Designing a nanobody against a phage tail terminator

The target is a tail terminator from an unclassified Zierdtviridae phage, possibly just one domain of the protein.

Target sequence: MSEWHGAPYPDFEKVVGTLLRPLVAYDEHIGNFLVAGYDQIAATMEEGTPFITILKRGGPIDPDDFTAYPLIEVSCWGKSRPVAVKAETDVLGLMMSAAATEVDGALIDSVEDLTGSEEVNLENPDDRCVTRMFRLGFRPQYPD

Starting nanobody: EVQLVESGGGLVQAGGSLRLSCVASGITDGLDFMAWYRQPPGNERDWVATILGSNTAYADSVKGRFTVSRDNAKNTLYLQMNSLEPEDTATYYCWDVNREIWGQGTLVTVSS

The two are predicted to dock like this:
């Protein structure tokens, strides 16, 4: 391979997006908040279905073995608290099932639930958003 | 060409059981990340269960009643559905998440 250039880590948000993709009906109901934008999230909530956003919030690389430990914020948006909470319950179950598995060509070494559920205050009090922070572990990925 | 074919759907009374099968063809590197979805009449698809490596995850509405499993020798994914309720009426689809391939679905009707 002649194009090896940069960090040997996957796109963490894409990997988590693939892992959680089963939880929504359409590709347009899951994604990075900065890409999706609030207008798309709001439109999905008006349909009565949840939206799932995924955002990397940093996280260190271990200097000894170069395992990356990204902090991944997963937020579940819904037109009611039951809708948002149901989505978050499903997120938790699927995320915690992913340790020592391969998703989108990337081995997920570990998954840790860091914060538990936290509700986010929104300008429209009818719209609900619950969020949870995970720490994942990814060893450097080299081509075989 | 990779194809997924579901079978085992039918009409069953509430409290009954069914076992759905999803046979994969054209796959050489296994069924690593598979999911079951269902689409109730007139509604959006809803996630049911996922098998990922040796791990499983379930939607709360089916947990304890449904079991997903895999037979690697037959390239087949199963969904055992017990204690069926009218609300489980839907077309059930299997899905290869990494390859983004869906089957054509099998109809399950649960009568009161």
């Amino acid at each position: 391979m002649s194009e090896w250039h940069g960090a040997p880590y996957p796109d963490f948000e894409k990997v988590v997006g693939t892992l959680l993709r089963p939880l929504v009906a359409y590709d347009e109901h899951i994604g990075n908040f900065l890409v999706a934008g609030y207008d798309q999230i709001a439109a999905t909530m008006e349909e009565g279905t949840p939206f799932i956003t995924i955002l990397k919030r940093g996280g260190p690389i271990d200097p000894d073995d170069f395992t990356a430990y990204p902090l991944i914020e997963v937020s579940c948006w819904g037109k009611s608290r039951p809708v948002a909470v149901k989505a978050e319950t499903d997120v938790l179950g699927l995320m915690m099932s992913a340790a020592a598995t391969e998703v989108d060509g990337a081995l997920i070494d570990s998954v840790e639930d860091l914060t538990g559920s936290e509700e986010v205050n929104l300008e429209n009090p009818d719209d609900r958003c619950v969020t949870r922070m995970f720490r994942l572990g990814f060893r450097p990925q080299y081509p075989d | 060409e990779v194809q997924l074919v579901e079978s085992g759907g039918g009409l069953v009374q509430a409290g009954g059981s069914l076992r759905l099968s999803c046979v994969a063809s054209g796959i050489t590197d296994g069924l690593d990340f598979m999911a079951w979805y269902r689409q109730p009449p007139g509604n959006e698809r809803d996630w049911v269960a996922t098998i990922l490596g040796s791990n499983t995850a379930y939607a709360d509405s089916v947990k304890g009643r449904f079991t997903v499993s895999r037979d690697n020798a037959k390239n087949t994914l199963y969904l055992q559905m017990n204690s069926l309720e009218p609300e489980d009426t839907a077309t059930y689809y299997c899905w290869d998440v990494n390859r983004e391939i869906w089957g054509q679905g099998t109809l399950v009707t649960v009568s009161s």

The site spans two helical stretches of the target, Thr18 to Leu23 and Lys86 to Ala98, with adjoining loops and the strand from Thr101 to Val103. All structures and binding changes here are computed predictions, not measurements.

Each trial alters the current lead, initially the starting nanobody. Mutated residues are the nanobody's, and the residues they touch are the target's. Numbering is sequential along each chain and follows no antibody scheme.

1. In CDR2, Ala57 rests on Leu94 and Ala59 grazes Asp90. With valine in place of Ala57 and glycine in place of Ala59, does predicted binding go down? No, it goes up, and this becomes the current lead. Val57 reaches Gly93 as well as Leu94, while Gly59 has no steady contact. Fuller coverage of the helix may help, though neither mutation is tested alone.

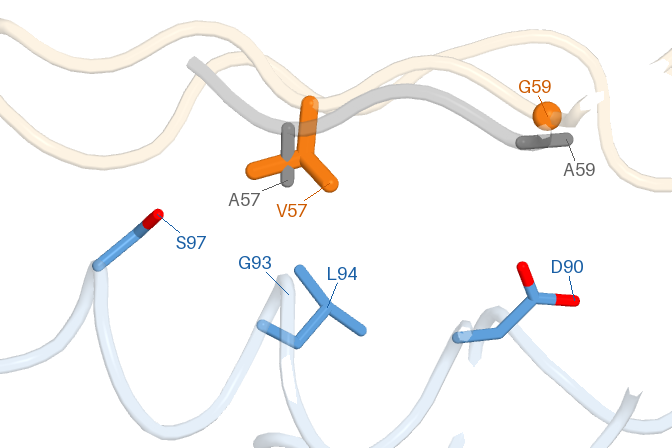
Valine in place of Ala57 and glycine in place of Ala59 near target Asp90, Gly93 and Leu94, with old side chains gray, new ones orange and the target's blue. Each close-up shows one of several predicted models, with close polar atoms joined by dashes; the discussion ignores those that don't recur across predictions.

2. Leu52 in CDR2 lies against Ala98 and Thr101. Is tryptophan in place of Leu52 predicted to help, hurt or be neutral? It hurts badly. No reliable bound arrangement emerges, perhaps because the double ring is too bulky here.

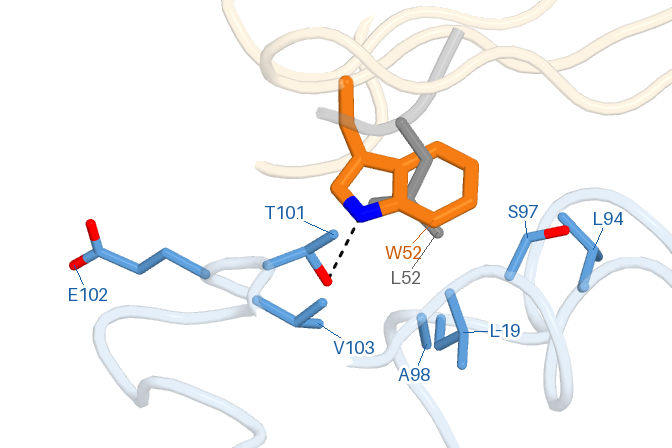
Tryptophan in place of Leu52, near target Ser97, Ala98 and Thr101.

3. In CDR3, Trp95 touches Arg21 and Pro22, and Val97 touches Pro22. Do serine in place of Trp95 and isoleucine in place of Val97 improve or spoil predicted binding? They seem to do neither, so the lead stands. Ser95 has no steady contact, while Ile97 stays on Pro22. The tryptophan appears dispensable, at least alongside isoleucine.

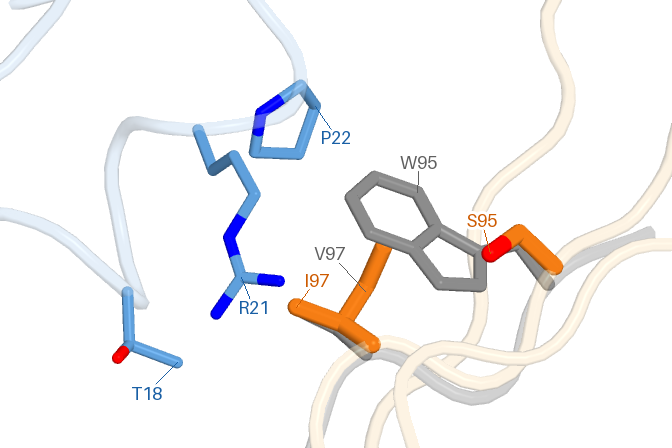
Serine in place of Trp95 and isoleucine in place of Val97, near target Arg21 and Pro22.

4. Phe33 in CDR1 covers Thr18, Leu19, Pro22 and Val103, while Leu52 meets Ala98 and Thr101. Is predicted binding up, down or flat with valine in place of Phe33 and tyrosine in place of Leu52? Far down, with no dependable placement on the target. Shrinking residue 33 may leave a gap, and tyrosine may crowd position 52.

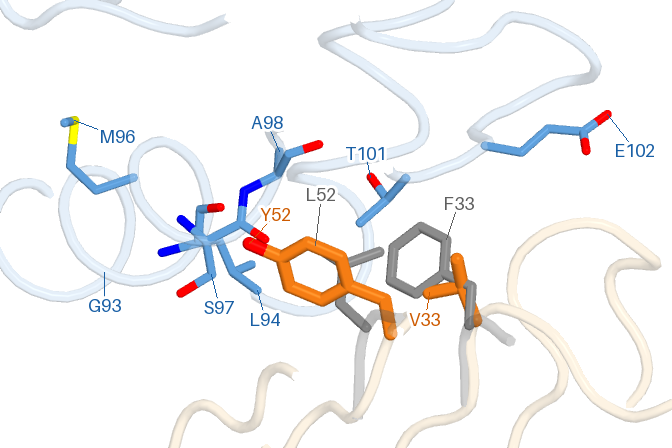
Valine in place of Phe33 and tyrosine in place of Leu52, overlaid on the earlier design's pose near target Leu94, Ala98 and Thr101.

5. Val57 touches Gly93 and Leu94, and Asn98 in CDR3 hydrogen-bonds to the Asp104 backbone. With phenylalanine in place of Val57 and glycine in place of Asn98, does predicted binding fall? Yes, steeply, and the complex becomes uncertain. The ring may be too large beside the helix, or glycine may loosen CDR3.

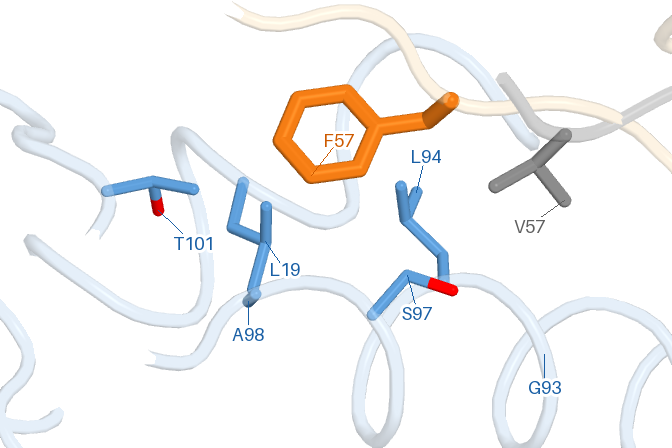
Phenylalanine in place of Val57, near target Gly93, Leu94 and Ser97.

6. Trp95 and Val97 both contact Pro22, and Trp95 also meets Arg21. How do histidine in place of Trp95 and threonine in place of Val97 rate for predicted binding? They hurt greatly. The nanobody shifts, His95 makes no steady contact, and Thr97 only brushes Thr18 and Pro22. Since trial 3 tolerates losing the tryptophan, a polar group at 97 is a plausible cause, though histidine may contribute.

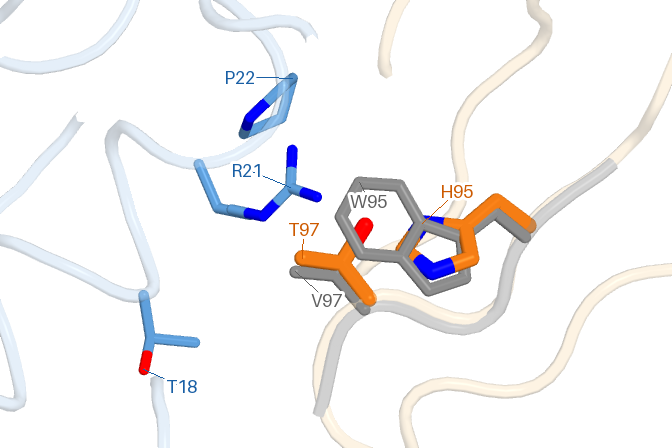
Histidine in place of Trp95 and threonine in place of Val97, near target Thr18, Arg21 and Pro22.

7. Asp32 in CDR1 has no steady contact, and Leu52 touches Ala98 and Thr101. Do asparagine in place of Asp32 and isoleucine in place of Leu52 improve or spoil predicted binding? They improve it, and both enter the current lead. Ile52 lies on Ser97 and Thr101, while Asn32 still makes no steady contact. Isoleucine's branching may fit better, but removing a negative charge near an acidic target could also matter.

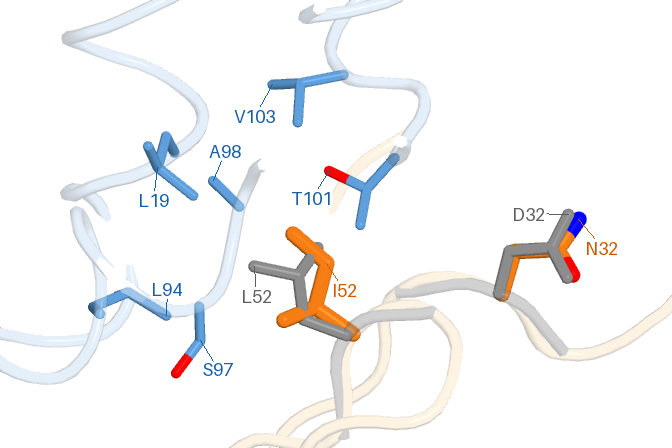
Asparagine in place of Asp32 and isoleucine in place of Leu52, with target Ser97, Ala98 and Thr101.

8. Ala35 in CDR1 skims Pro22, and Ile52 contacts Ser97 and Thr101. Which way does predicted binding go with phenylalanine in place of Ala35 and leucine in place of Ile52? Sharply down. Phe35 reaches Pro22 and Leu52 returns to Ala98 and Thr101, but the nanobody's Phe33 loses Pro22 and its Tyr37 loses hydrogen bonds to the Arg21 and Pro22 backbone. The new ring may displace its neighbors, and leucine may add to the cost.

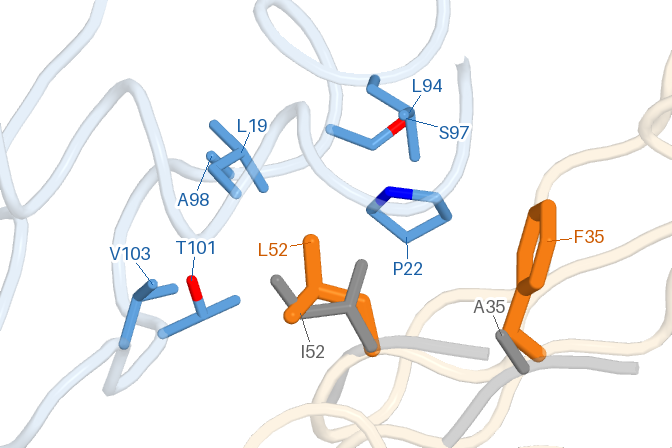
Phenylalanine in place of Ala35 and leucine in place of Ile52, near target Pro22, Ala98 and Thr101.

9. Thr50 in CDR2 sits against Leu94. Does lysine in place of Thr50 lower predicted binding? Yes, drastically, leaving no trustworthy model of the complex. A long, charged side chain probably suits this nonpolar patch poorly.

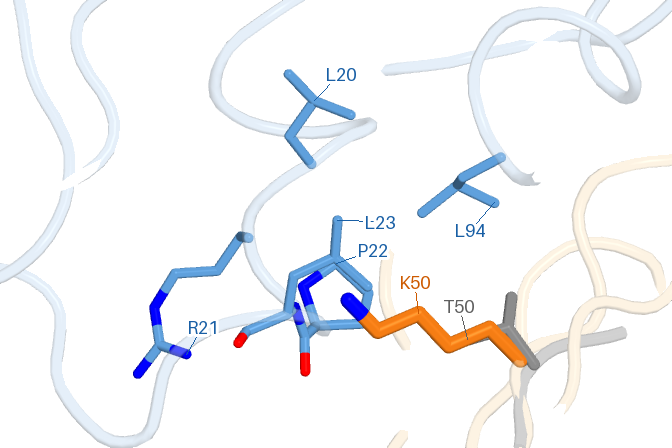
Lysine in place of Thr50, overlaid on the earlier design's pose near target Pro22, Leu23 and Leu94.

10. Asn98 now touches Val103 and hydrogen-bonds to the backbone of Glu102 and Asp104, while Glu100 has no steady contact. Are tyrosine in place of Asn98 and aspartate in place of Glu100 predicted to help, hurt or be neutral? They hurt a great deal. Tyr98 keeps both hydrogen bonds, but it and the nanobody's Phe33 lose Val103, and Asp100 sits near the target's Asp27. Poorer packing or charge repulsion could be responsible.

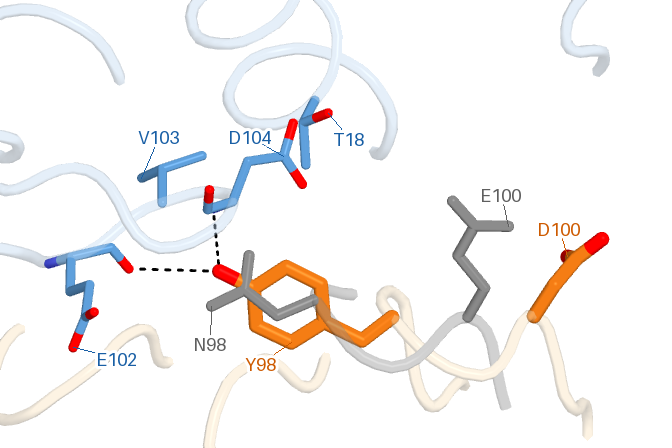
Tyrosine in place of Asn98 and aspartate in place of Glu100, near target Glu102, Val103 and Asp104.

11. Asn98 contacts the stretch from Glu102 to Asp104. Does histidine in place of Asn98 improve or spoil predicted binding? Apparently neither, and the lead keeps asparagine. His98 retains only the Asp104 backbone bond, while the nanobody's Asp46 gains a salt bridge to target Lys86. A modest polar side chain seems sufficient here.

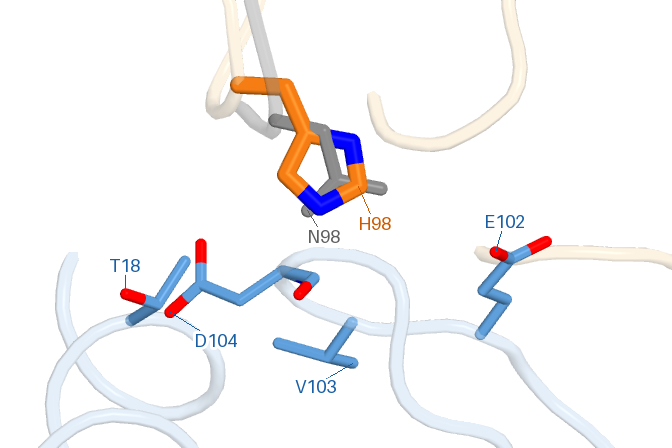
Histidine in place of Asn98, near target Glu102, Val103 and Asp104.

12. Ile52 rests on Ser97 and Thr101. Is predicted binding up, down or flat with valine in place of Ile52? Far down. Val52 touches the same residues, and the nanobody's Tyr37 loses its bond to the Arg21 backbone. These contacts hardly explain so large a fall, though valine, one carbon smaller, may underfill the space.

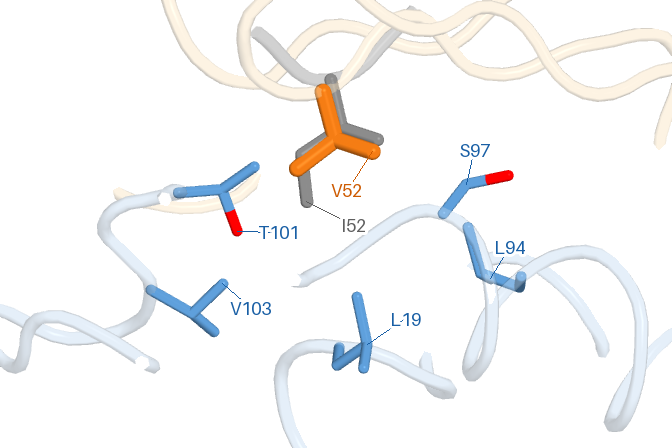
Valine in place of Ile52, near target Ser97 and Thr101.

13. Asn55 in CDR2 lies against Ser97 and hydrogen-bonds to its backbone, while Asn98 contacts Glu102 through Asp104. With glycine in place of Asn55 and arginine in place of Asn98, does predicted binding drop? Yes, heavily, and no convincing complex forms. Glycine may remove a polar anchor, or arginine may be too long.

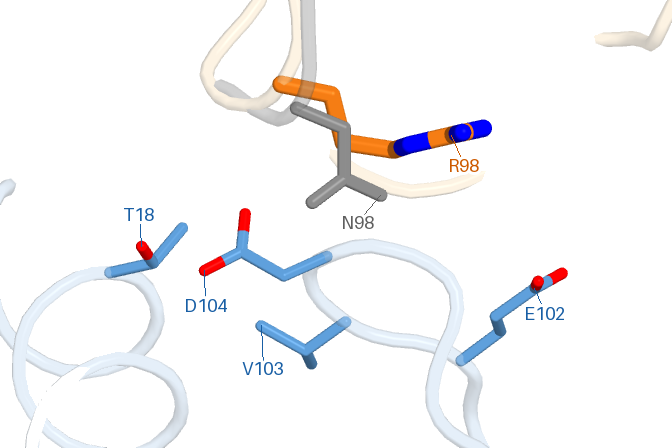
Arginine in place of Asn98, near target Glu102, Val103 and Asp104.

14. Thr50 contacts Leu94. Is isoleucine in place of Thr50 predicted to help, hurt or be neutral? It helps, and joins the current lead. Ile50 spans Pro22 and Leu94, so a larger, nonpolar side chain probably fills the space between the helices better. The gain comes even though the nanobody's Tyr37 loses its Arg21 bond, Trp47 leaves Pro22 and Val57 leaves Gly93.

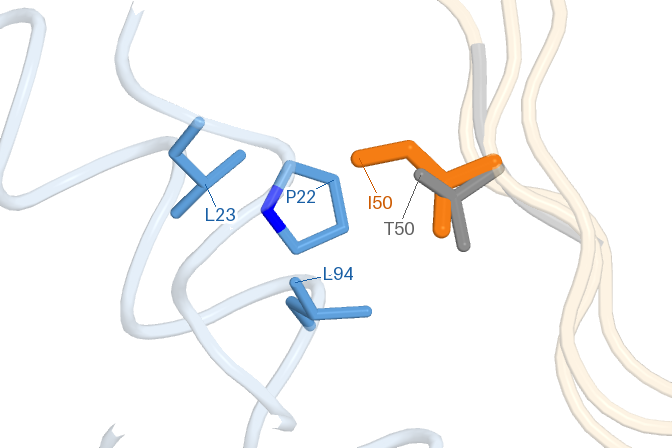
Isoleucine in place of Thr50, near target Pro22, Leu23 and Leu94.

15. Ile50 touches Pro22 and Leu94, and Ile52 now covers Ser97, Ala98 and Thr101. Do leucine in place of Ile50 and leucine in place of Ile52 improve or spoil predicted binding? They spoil it. Leu50 keeps both partners, but Leu52 misses Ser97 and the nanobody's Asn98 loses Val103. Size and polarity are unchanged, so shape probably matters at one or both positions.

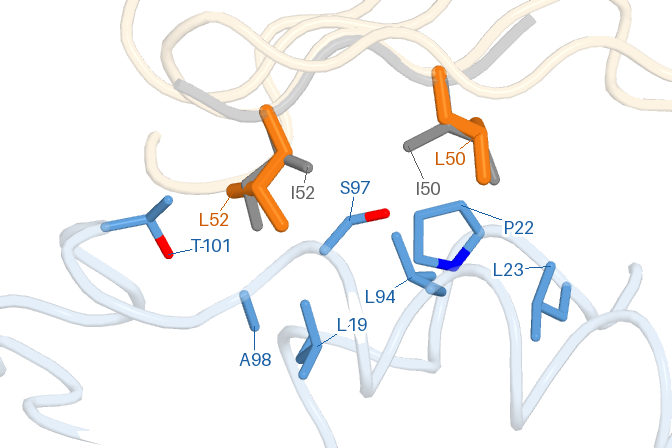
Leucines in place of Ile50 and Ile52, near target Pro22, Leu94, Ser97 and Thr101.

16. Phe33 covers Leu19, Pro22 and Val103, and Asn98 contacts Glu102 through Asp104. Is predicted binding up, down or flat with methionine in place of Phe33 and tyrosine in place of Asn98? Steeply down. Met33 keeps only Leu19 and Pro22, and Tyr98 rests on Asp104 without the backbone bonds. Both leave Val103, as in trial 10, hinting that this contact matters.

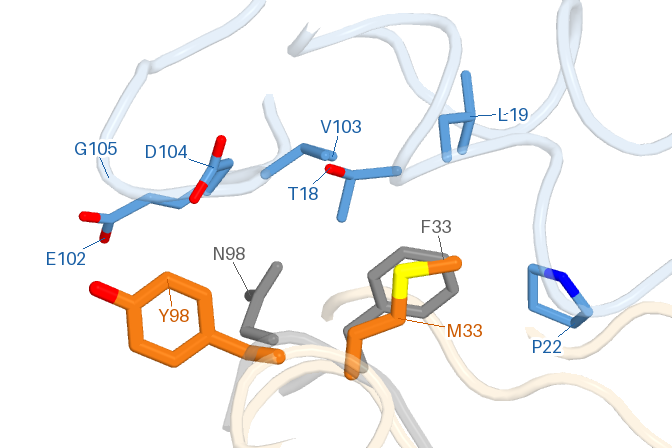
Methionine in place of Phe33 and tyrosine in place of Asn98, near target Leu19, Pro22, Val103 and Asp104.

The best design is the lead from trial 14, carrying Asn32, Ile50, Ile52, Val57 and Gly59. Its modelled interface is confident, and it is predicted to bind far better than the start.

Final sequence: EVQLVESGGGLVQAGGSLRLSCVASGITDGLNFMAWYRQPPGNERDWVAIIIGSNTVYGDSVKGRFTVSRDNAKNTLYLQMNSLEPEDTATYYCWDVNREIWGQGTLVTVSS

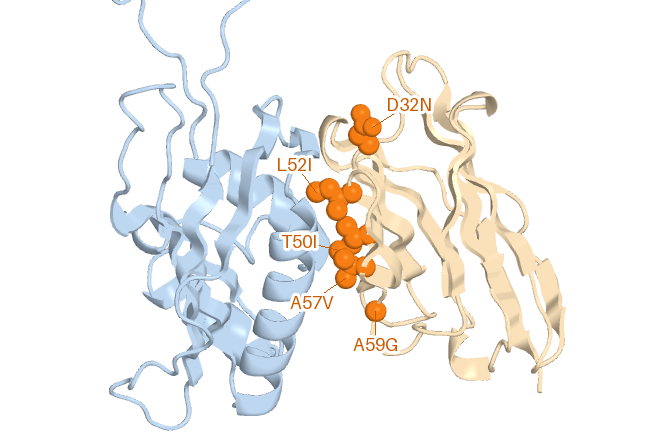
The final complex, with the target pale blue, the nanobody pale orange and side chains that differ from the start as orange spheres.

For this target, the predictions favor closely fitted nonpolar side chains, above all isoleucine at nanobody position 50, across target Pro22 and Leu94, and at 52, against Ser97, Ala98 and Thr101. They support keeping Phe33 over Leu19, Pro22 and Val103, and valine or isoleucine at 97 on Pro22, though those positions change only in pairs.

Polar contacts in the favored design mostly go to the target's backbone: Tyr37 to Pro22, Asn55 to Ser97, and Asn98 to Glu102 and Asp104, with histidine tolerated at 98. In the nanobody's framework, the untested Glu44 and Trp47 add contacts to target Tyr26 and to Leu23 and Asp90, respectively.

The predictions argue most directly against lysine at 50 and tryptophan or valine at 52. Paired mutations also caution against aromatic rings at 35 and 57, a polar residue at 97, and tyrosine, arginine or glycine at 98.